User: My target is a coenzyme Q-binding COQ10 START domain protein from unclassified Gammaproteobacteria, possibly just one domain of it.
Target sequence: MEIHYKIYCTYSCNFNLYQRIYSVNYIDKSEDINVDISTIFTLINNVNGYKSFLPWCKNSTIISNIDNIIIGEIEISKNLINWKFKTSNSYIKDKTIKLELVDGPFSHLNGEWNFKKKDNFNTQVSLYLEYQFDNRIIEMSLKPIFSSIMNSILDSFISEAFRIKNDKQT
Starting nanobody: EVQLVESGGGLVQAGGSLGLSCSASGLTVSTSVMGWYRQAPGKQREFVARIMRTGSINYADTVKGRFTISRDNAKNTVYLQMNSLKPEDTAVYYCSSPDENKPRYWGQGTLVTVSS
Where is the site?

Reply: It lies mainly across the target's beta strands, mixing aromatic and charged residues such as Tyr26, Glu112, Tyr128 and Glu130. Numbering is sequential along each chain, not an antibody scheme. All structures and outcomes here are model predictions, so experiments could show something different.

User: The first round gives the binder leucine in place of Val33, asparagine in place of Met52 and alanine in place of Arg104. All three old residues touch target Tyr128, and Arg104 also forms a salt bridge with target Glu130. Favourable or unfavourable?

Reply: Strongly unfavourable in the prediction, with no reliable pose. Losing arginine's charge and reach may matter, but the changes can't be separated. The starting design stays.

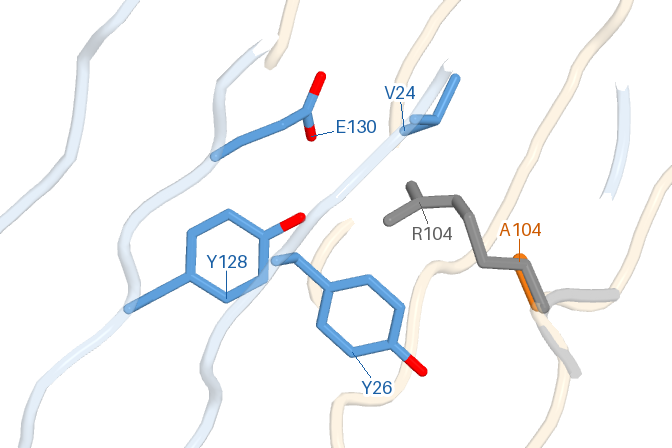
Alanine in place of Arg104 on the earlier pose, with the old side chain gray, the new one orange, and target Val24, Tyr26, Tyr128 and Glu130 blue. Throughout, dashed lines are the polar contacts of just the one model drawn; the text follows the consensus of the predictions, so the two can differ.

User: Next is leucine in place of Pro103, a CDR3 residue with no steady target contact. Gain, loss or wash?

Reply: A predicted gain, making this the best design so far. Leu103 forms a backbone hydrogen bond to target Tyr26, and the pose shifts, separating binder Arg45 from the like charge of target Arg20. Proline restricts the backbone and lacks an amide hydrogen, so replacing it probably lets the loop make this bond.

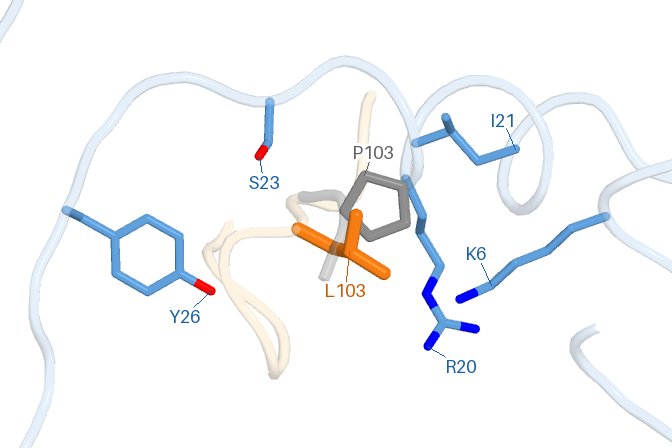
Leucine in place of Pro103 near target Arg20, Ile21 and Tyr26, with the old binder laid onto the new pose.

User: With Leu103 kept, rate phenylalanine in place of Met52, which sits in CDR2 against target Gly111, Glu112 and Tyr128.

Reply: Very harmful, the prediction says, so it isn't kept. The ring touches the same residues, while elsewhere binder Lys64 gains a salt bridge to target Glu100 and binder Arg45 loses a backbone hydrogen bond to target Gln132. These contacts don't explain so large a drop.

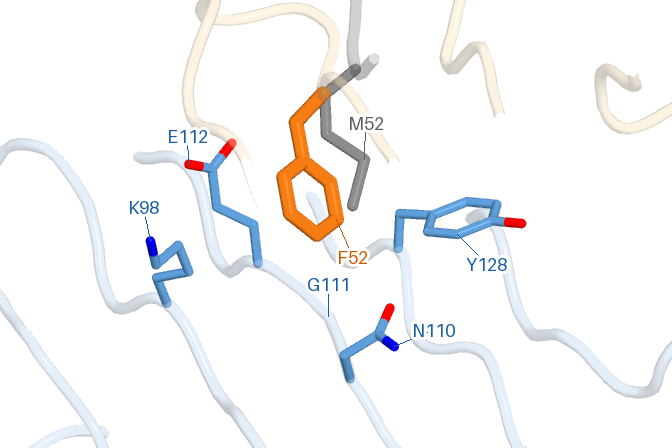
Phenylalanine in place of Met52, beside target Gly111, Glu112 and Tyr128.

User: Is serine in place of Asn58 favourable? This CDR2 asparagine hydrogen-bonds to target Glu100 and rests against target Asn110.

Reply: It looks neutral in the model, and Asn58 stays. Serine only grazes target Lys98 and Asn110. Binder Phe47 now meets Asn110 and binder Lys64 pairs with Glu100, which may compensate.

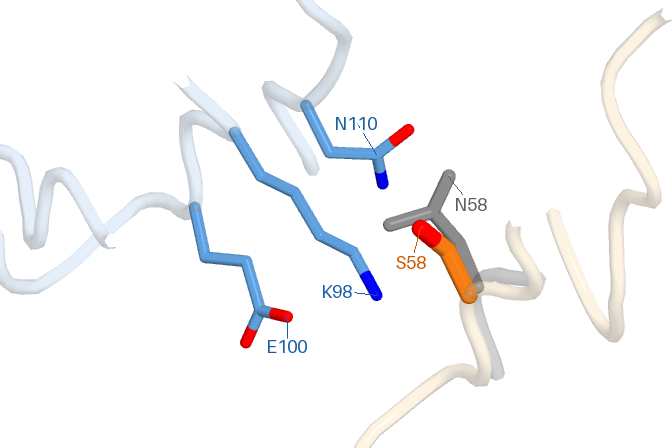
Serine in place of Asn58, near target Lys98, Glu100 and Asn110.

User: Now arginine in place of Val33, and tryptophan in place of both Asp99 and Tyr105. Val33 touches target Tyr128, Asp99 has a backbone hydrogen bond to target Tyr26, and Tyr105 has no steady partner. Gain, loss or wash?

Reply: A large predicted loss. Arg33 adds a salt bridge to target Asp28, Trp99 keeps the backbone bond and Trp105 finds no lasting contact. Binder Asn58 loses its bond to target Glu100. The added bulk may strain the loops, but no single change can be blamed.

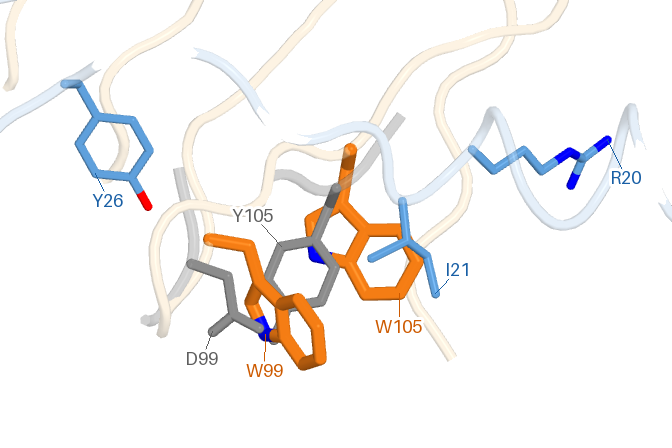
Tryptophan in place of Asp99 and Tyr105, with target Arg20, Ile21 and Tyr26.

User: Rate tryptophan in place of Arg50. This CDR2 arginine hydrogen-bonds to target Asn110, lies against Tyr128 and forms a salt bridge with Glu130.

Reply: Harmful, most likely, going by the model. Tryptophan only leans on Asn110, and binder Thr54 loses its bond to target Glu112. New bonds elsewhere apparently can't make up for leaving Glu130 without this positive partner.

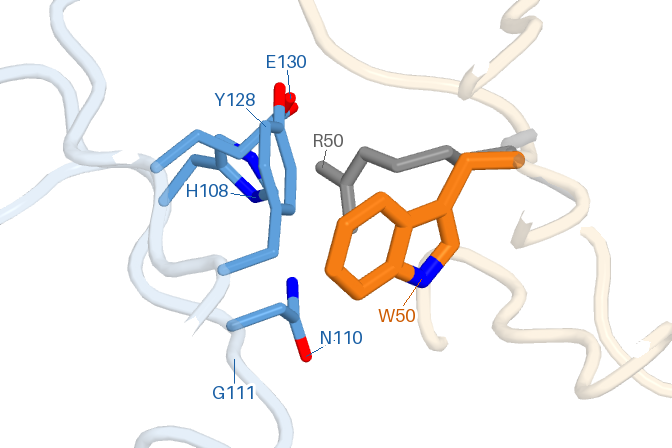
Tryptophan in place of Arg50, by target Asn110, Tyr128 and Glu130.

User: And serine in place of Arg50, with those same contacts at stake: favourable or unfavourable?

Reply: Predicted to be unfavourable, so Arg50 stays. Serine hardly reaches target Glu130, and binder Met52 and Ser56 lose contact with target Glu112. With large and small replacements both faring worse, arginine's charge and reach are probably what count.

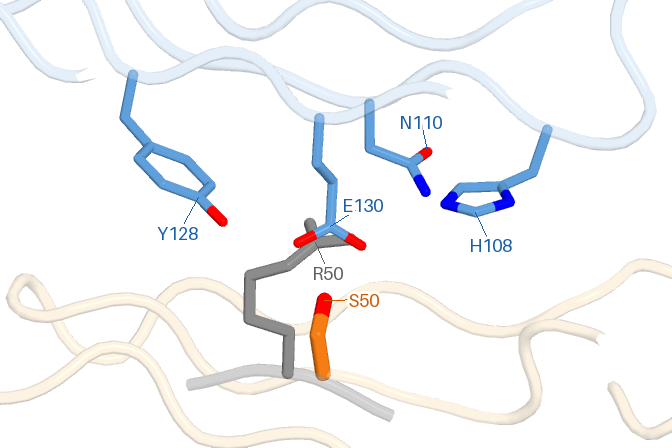
Serine in place of Arg50, by target Asn110, Tyr128 and Glu130.

User: Try aspartate in place of Asn58, and valine in place of both Lys102 and Tyr105. Asn58 bonds to target Glu100, Lys102 now hydrogen-bonds to target Asn151, and Tyr105 has no steady contact. Gain, loss or wash?

Reply: A heavy predicted loss, without a trustworthy pose. Aspartate could repel Glu100, and valine's side chain cannot hydrogen-bond to Asn151, though neither effect is isolated.

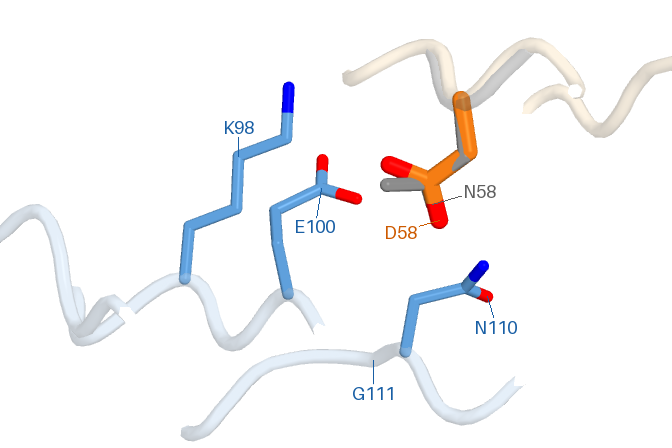
Aspartate in place of Asn58 on the earlier pose, near target Lys98, Glu100 and Asn110.

User: Rate phenylalanine in place of Pro98, which nestles against target Tyr26 and Tyr128 from CDR3.

Reply: Very harmful, as modelled, and the binder finds no convincing placement. The compact proline probably fits against the tyrosines and shapes the loop in a way that a bulky ring cannot.

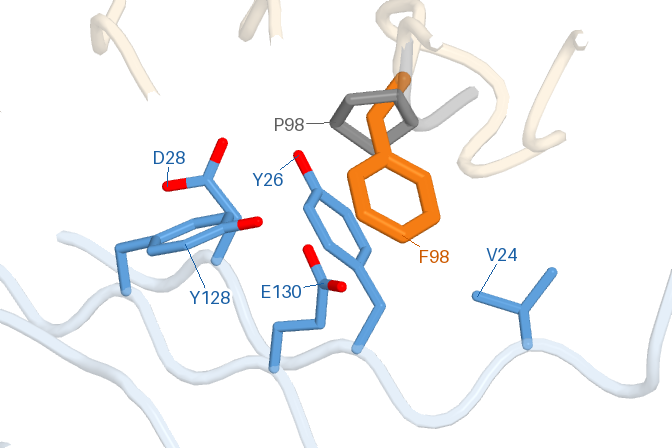
Phenylalanine in place of Pro98, with target Tyr26 and Tyr128.

User: Is tyrosine in place of Leu103 favourable or unfavourable? The leucine's contact is its backbone bond to target Tyr26.

Reply: Neither; it is predicted to be neutral, and leucine stays. Tyrosine keeps that bond and also touches target Ile21, suggesting the backbone matters more here than the side chain.

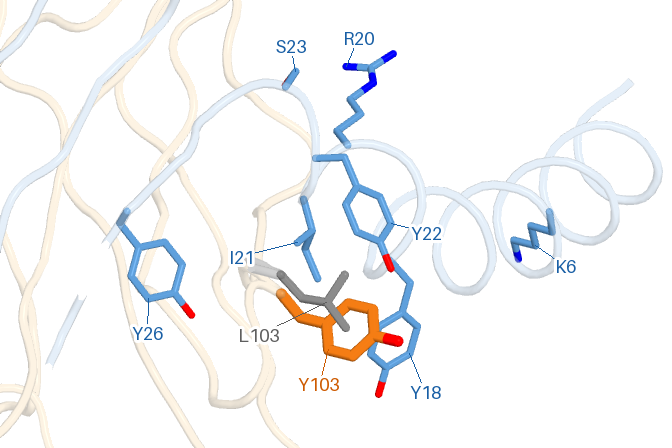
Tyrosine in place of Leu103, near target Ile21 and Tyr26.

User: This round combines phenylalanine in place of Met52 with serine in place of both Thr54 and Asn58. Met52 touches target Gly111, Glu112 and Tyr128, Thr54 bonds to Glu112, and Asn58 bonds to Glu100 and touches Asn110. Gain, loss or wash?

Reply: A predicted gain, and all three changes join the best design so far. The pose shifts, and Phe52 extends its contacts to target Lys98 and Asn110, while the serines preserve the bonds to Glu112 and Glu100. Alone, Phe52 fared far worse and Ser58 was neutral, and Ser54 is untested by itself, so the credit belongs to the combination. Smaller neighbours may give the ring room to settle.

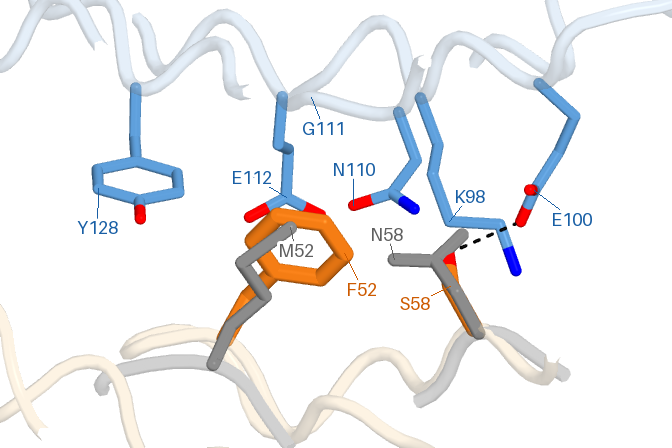
Phenylalanine in place of Met52 and serine in place of Asn58, with target Lys98, Glu100, Asn110, Glu112 and Tyr128.

User: From there, rate isoleucine in place of Val33, tryptophan in place of Ser58 and methionine in place of Arg104. Val33 touches target Tyr128 and Ser58 bonds to Glu100. Arg104 lies on target Val24 and Tyr26, bonds to Tyr128 and pairs with Glu130.

Reply: Most likely very harmful: the model yields no dependable pose. Methionine cannot form the salt bridge and tryptophan may crowd CDR2, but their shares are unknown.

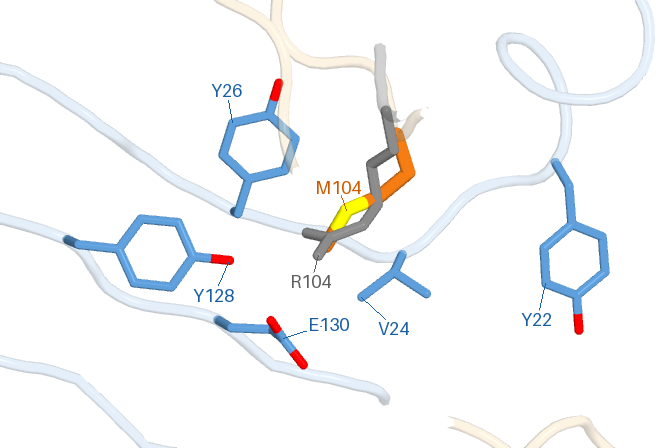
Methionine in place of Arg104, with target Val24, Tyr26, Tyr128 and Glu130.

User: What about tyrosine in place of both Ile57 and Ser58, plus isoleucine in place of Lys102? Ile57 has a backbone bond to target Lys98, Ser58 bonds to Glu100 and Lys102 to Asn151. Favourable or unfavourable?

Reply: Strongly unfavourable by prediction, and the pose is uncertain. Adjacent rings might obstruct CDR2's close approach, or losing the lysine's bond might contribute.

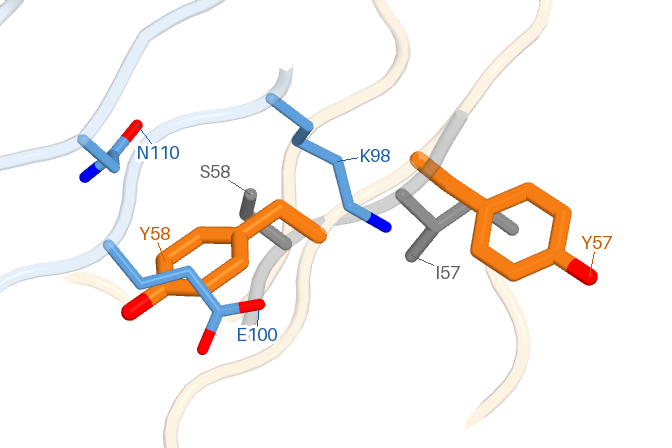
Tyrosine in place of Ile57 and Ser58, near target Lys98, Glu100 and Asn110.

User: Quick check on phenylalanine in place of Leu103, which still bonds to target Tyr26 through its backbone: gain, loss or wash?

Reply: A predicted wash, so leucine remains. The pose shifts and the ring meets target Arg20, with the backbone bond intact. As with tyrosine, extra side-chain contact seems to add little.

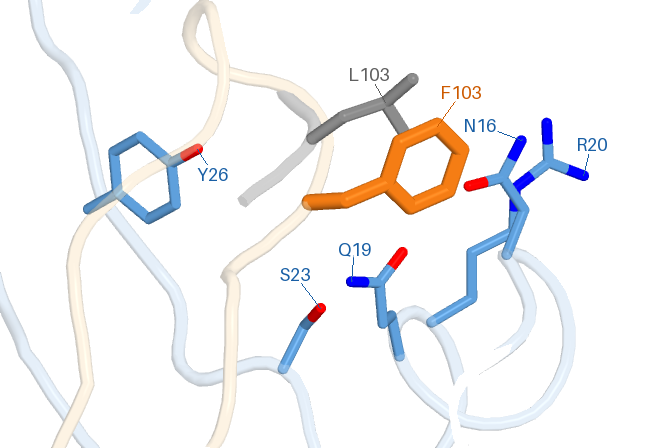
Phenylalanine in place of Leu103, near target Arg20 and Tyr26.

User: Rate lysine in place of Arg50, arginine in place of Phe52 and tyrosine in place of Lys102. Arg50 pairs with target Glu130, Phe52 covers target Lys98, Asn110, Gly111, Glu112 and Tyr128, and Lys102 bonds to target Asn151.

Reply: Very harmful in the prediction, with no settled pose. Lysine keeps the charge but lacks arginine's flat bonding group, and Arg52 might repel Lys98. Any of the three changes could be responsible.

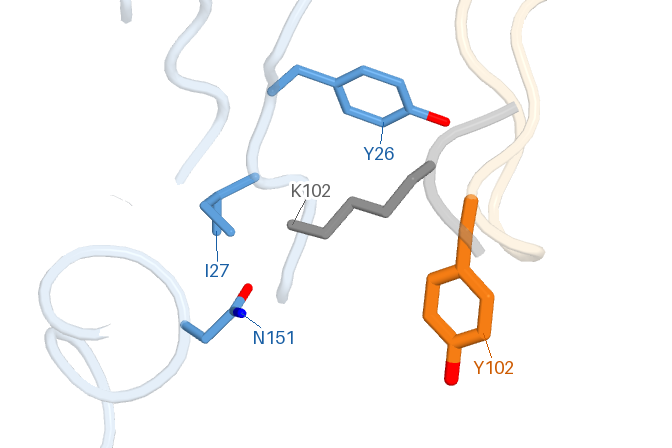
Tyrosine in place of Lys102 on the earlier pose, with target Tyr26, Ile27 and Asn151.

User: Is asparagine in place of Ser54 favourable or unfavourable? The serine hydrogen-bonds to target Glu112.

Reply: Predicted to be strongly unfavourable, leaving no credible pose, so serine stays. Threonine and serine both offer Glu112 a hydroxyl close to the backbone, a geometry that the longer amide may not match.

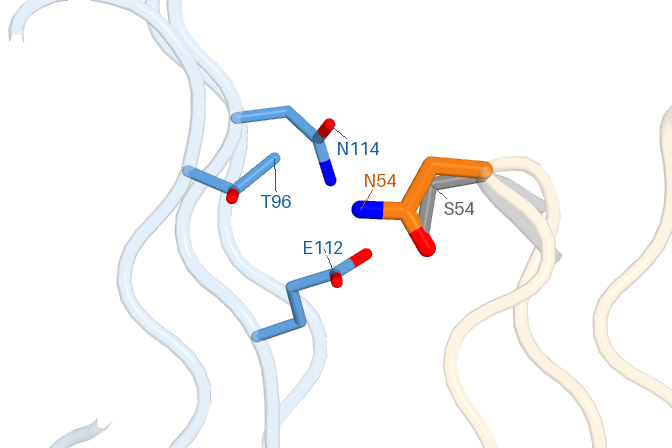
Asparagine in place of Ser54 on the earlier pose, near target Thr96, Glu112 and Asn114.

User: Which design is best overall, and what does this target want?

Reply: The best carries Phe52, Ser54, Ser58 and Leu103. It is predicted to bind far better than the start, with a confidently modelled interface.
Final sequence: EVQLVESGGGLVQAGGSLGLSCSASGLTVSTSVMGWYRQAPGKQREFVARIFRSGSISYADTVKGRFTISRDNAKNTVYLQMNSLKPEDTAVYYCSSPDENKLRYWGQGTLVTVSS

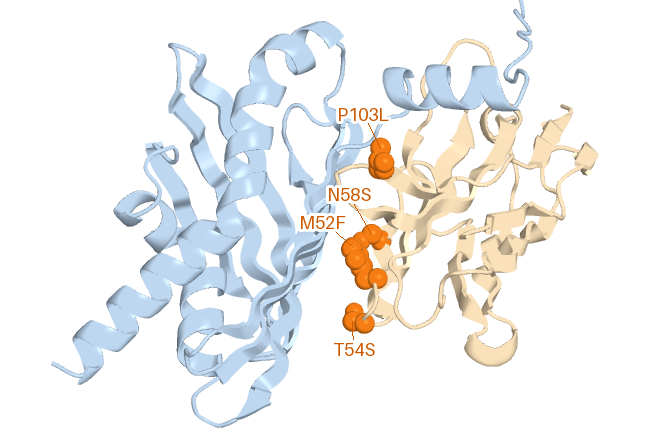
The whole final complex, with the target pale blue, the binder pale orange and the side chains that differ from the start as orange spheres.

The predictions favour positive charge around target Glu130, supplied by binder Arg50 and Arg104, both of which also contact target Tyr128. The evidence is firmer for Arg50, since Arg104 was only changed alongside other residues. In CDR3, they favour compact Pro98 against the target's tyrosines and a residue at 103 whose backbone can bond to target Tyr26, with leucine, tyrosine and phenylalanine about equal.

In CDR2, they favour phenylalanine at 52 when accompanied by serines at 54 and 58, whose small hydroxyl side chains meet target Glu112 and Glu100. They argue against removing Arg50, putting a bulky ring at 98, placing asparagine at 54 or introducing Phe52 alone. Large rings or a negative charge at 58, and replacements for Val33 or Lys102, also warrant caution, although those appear only in combinations.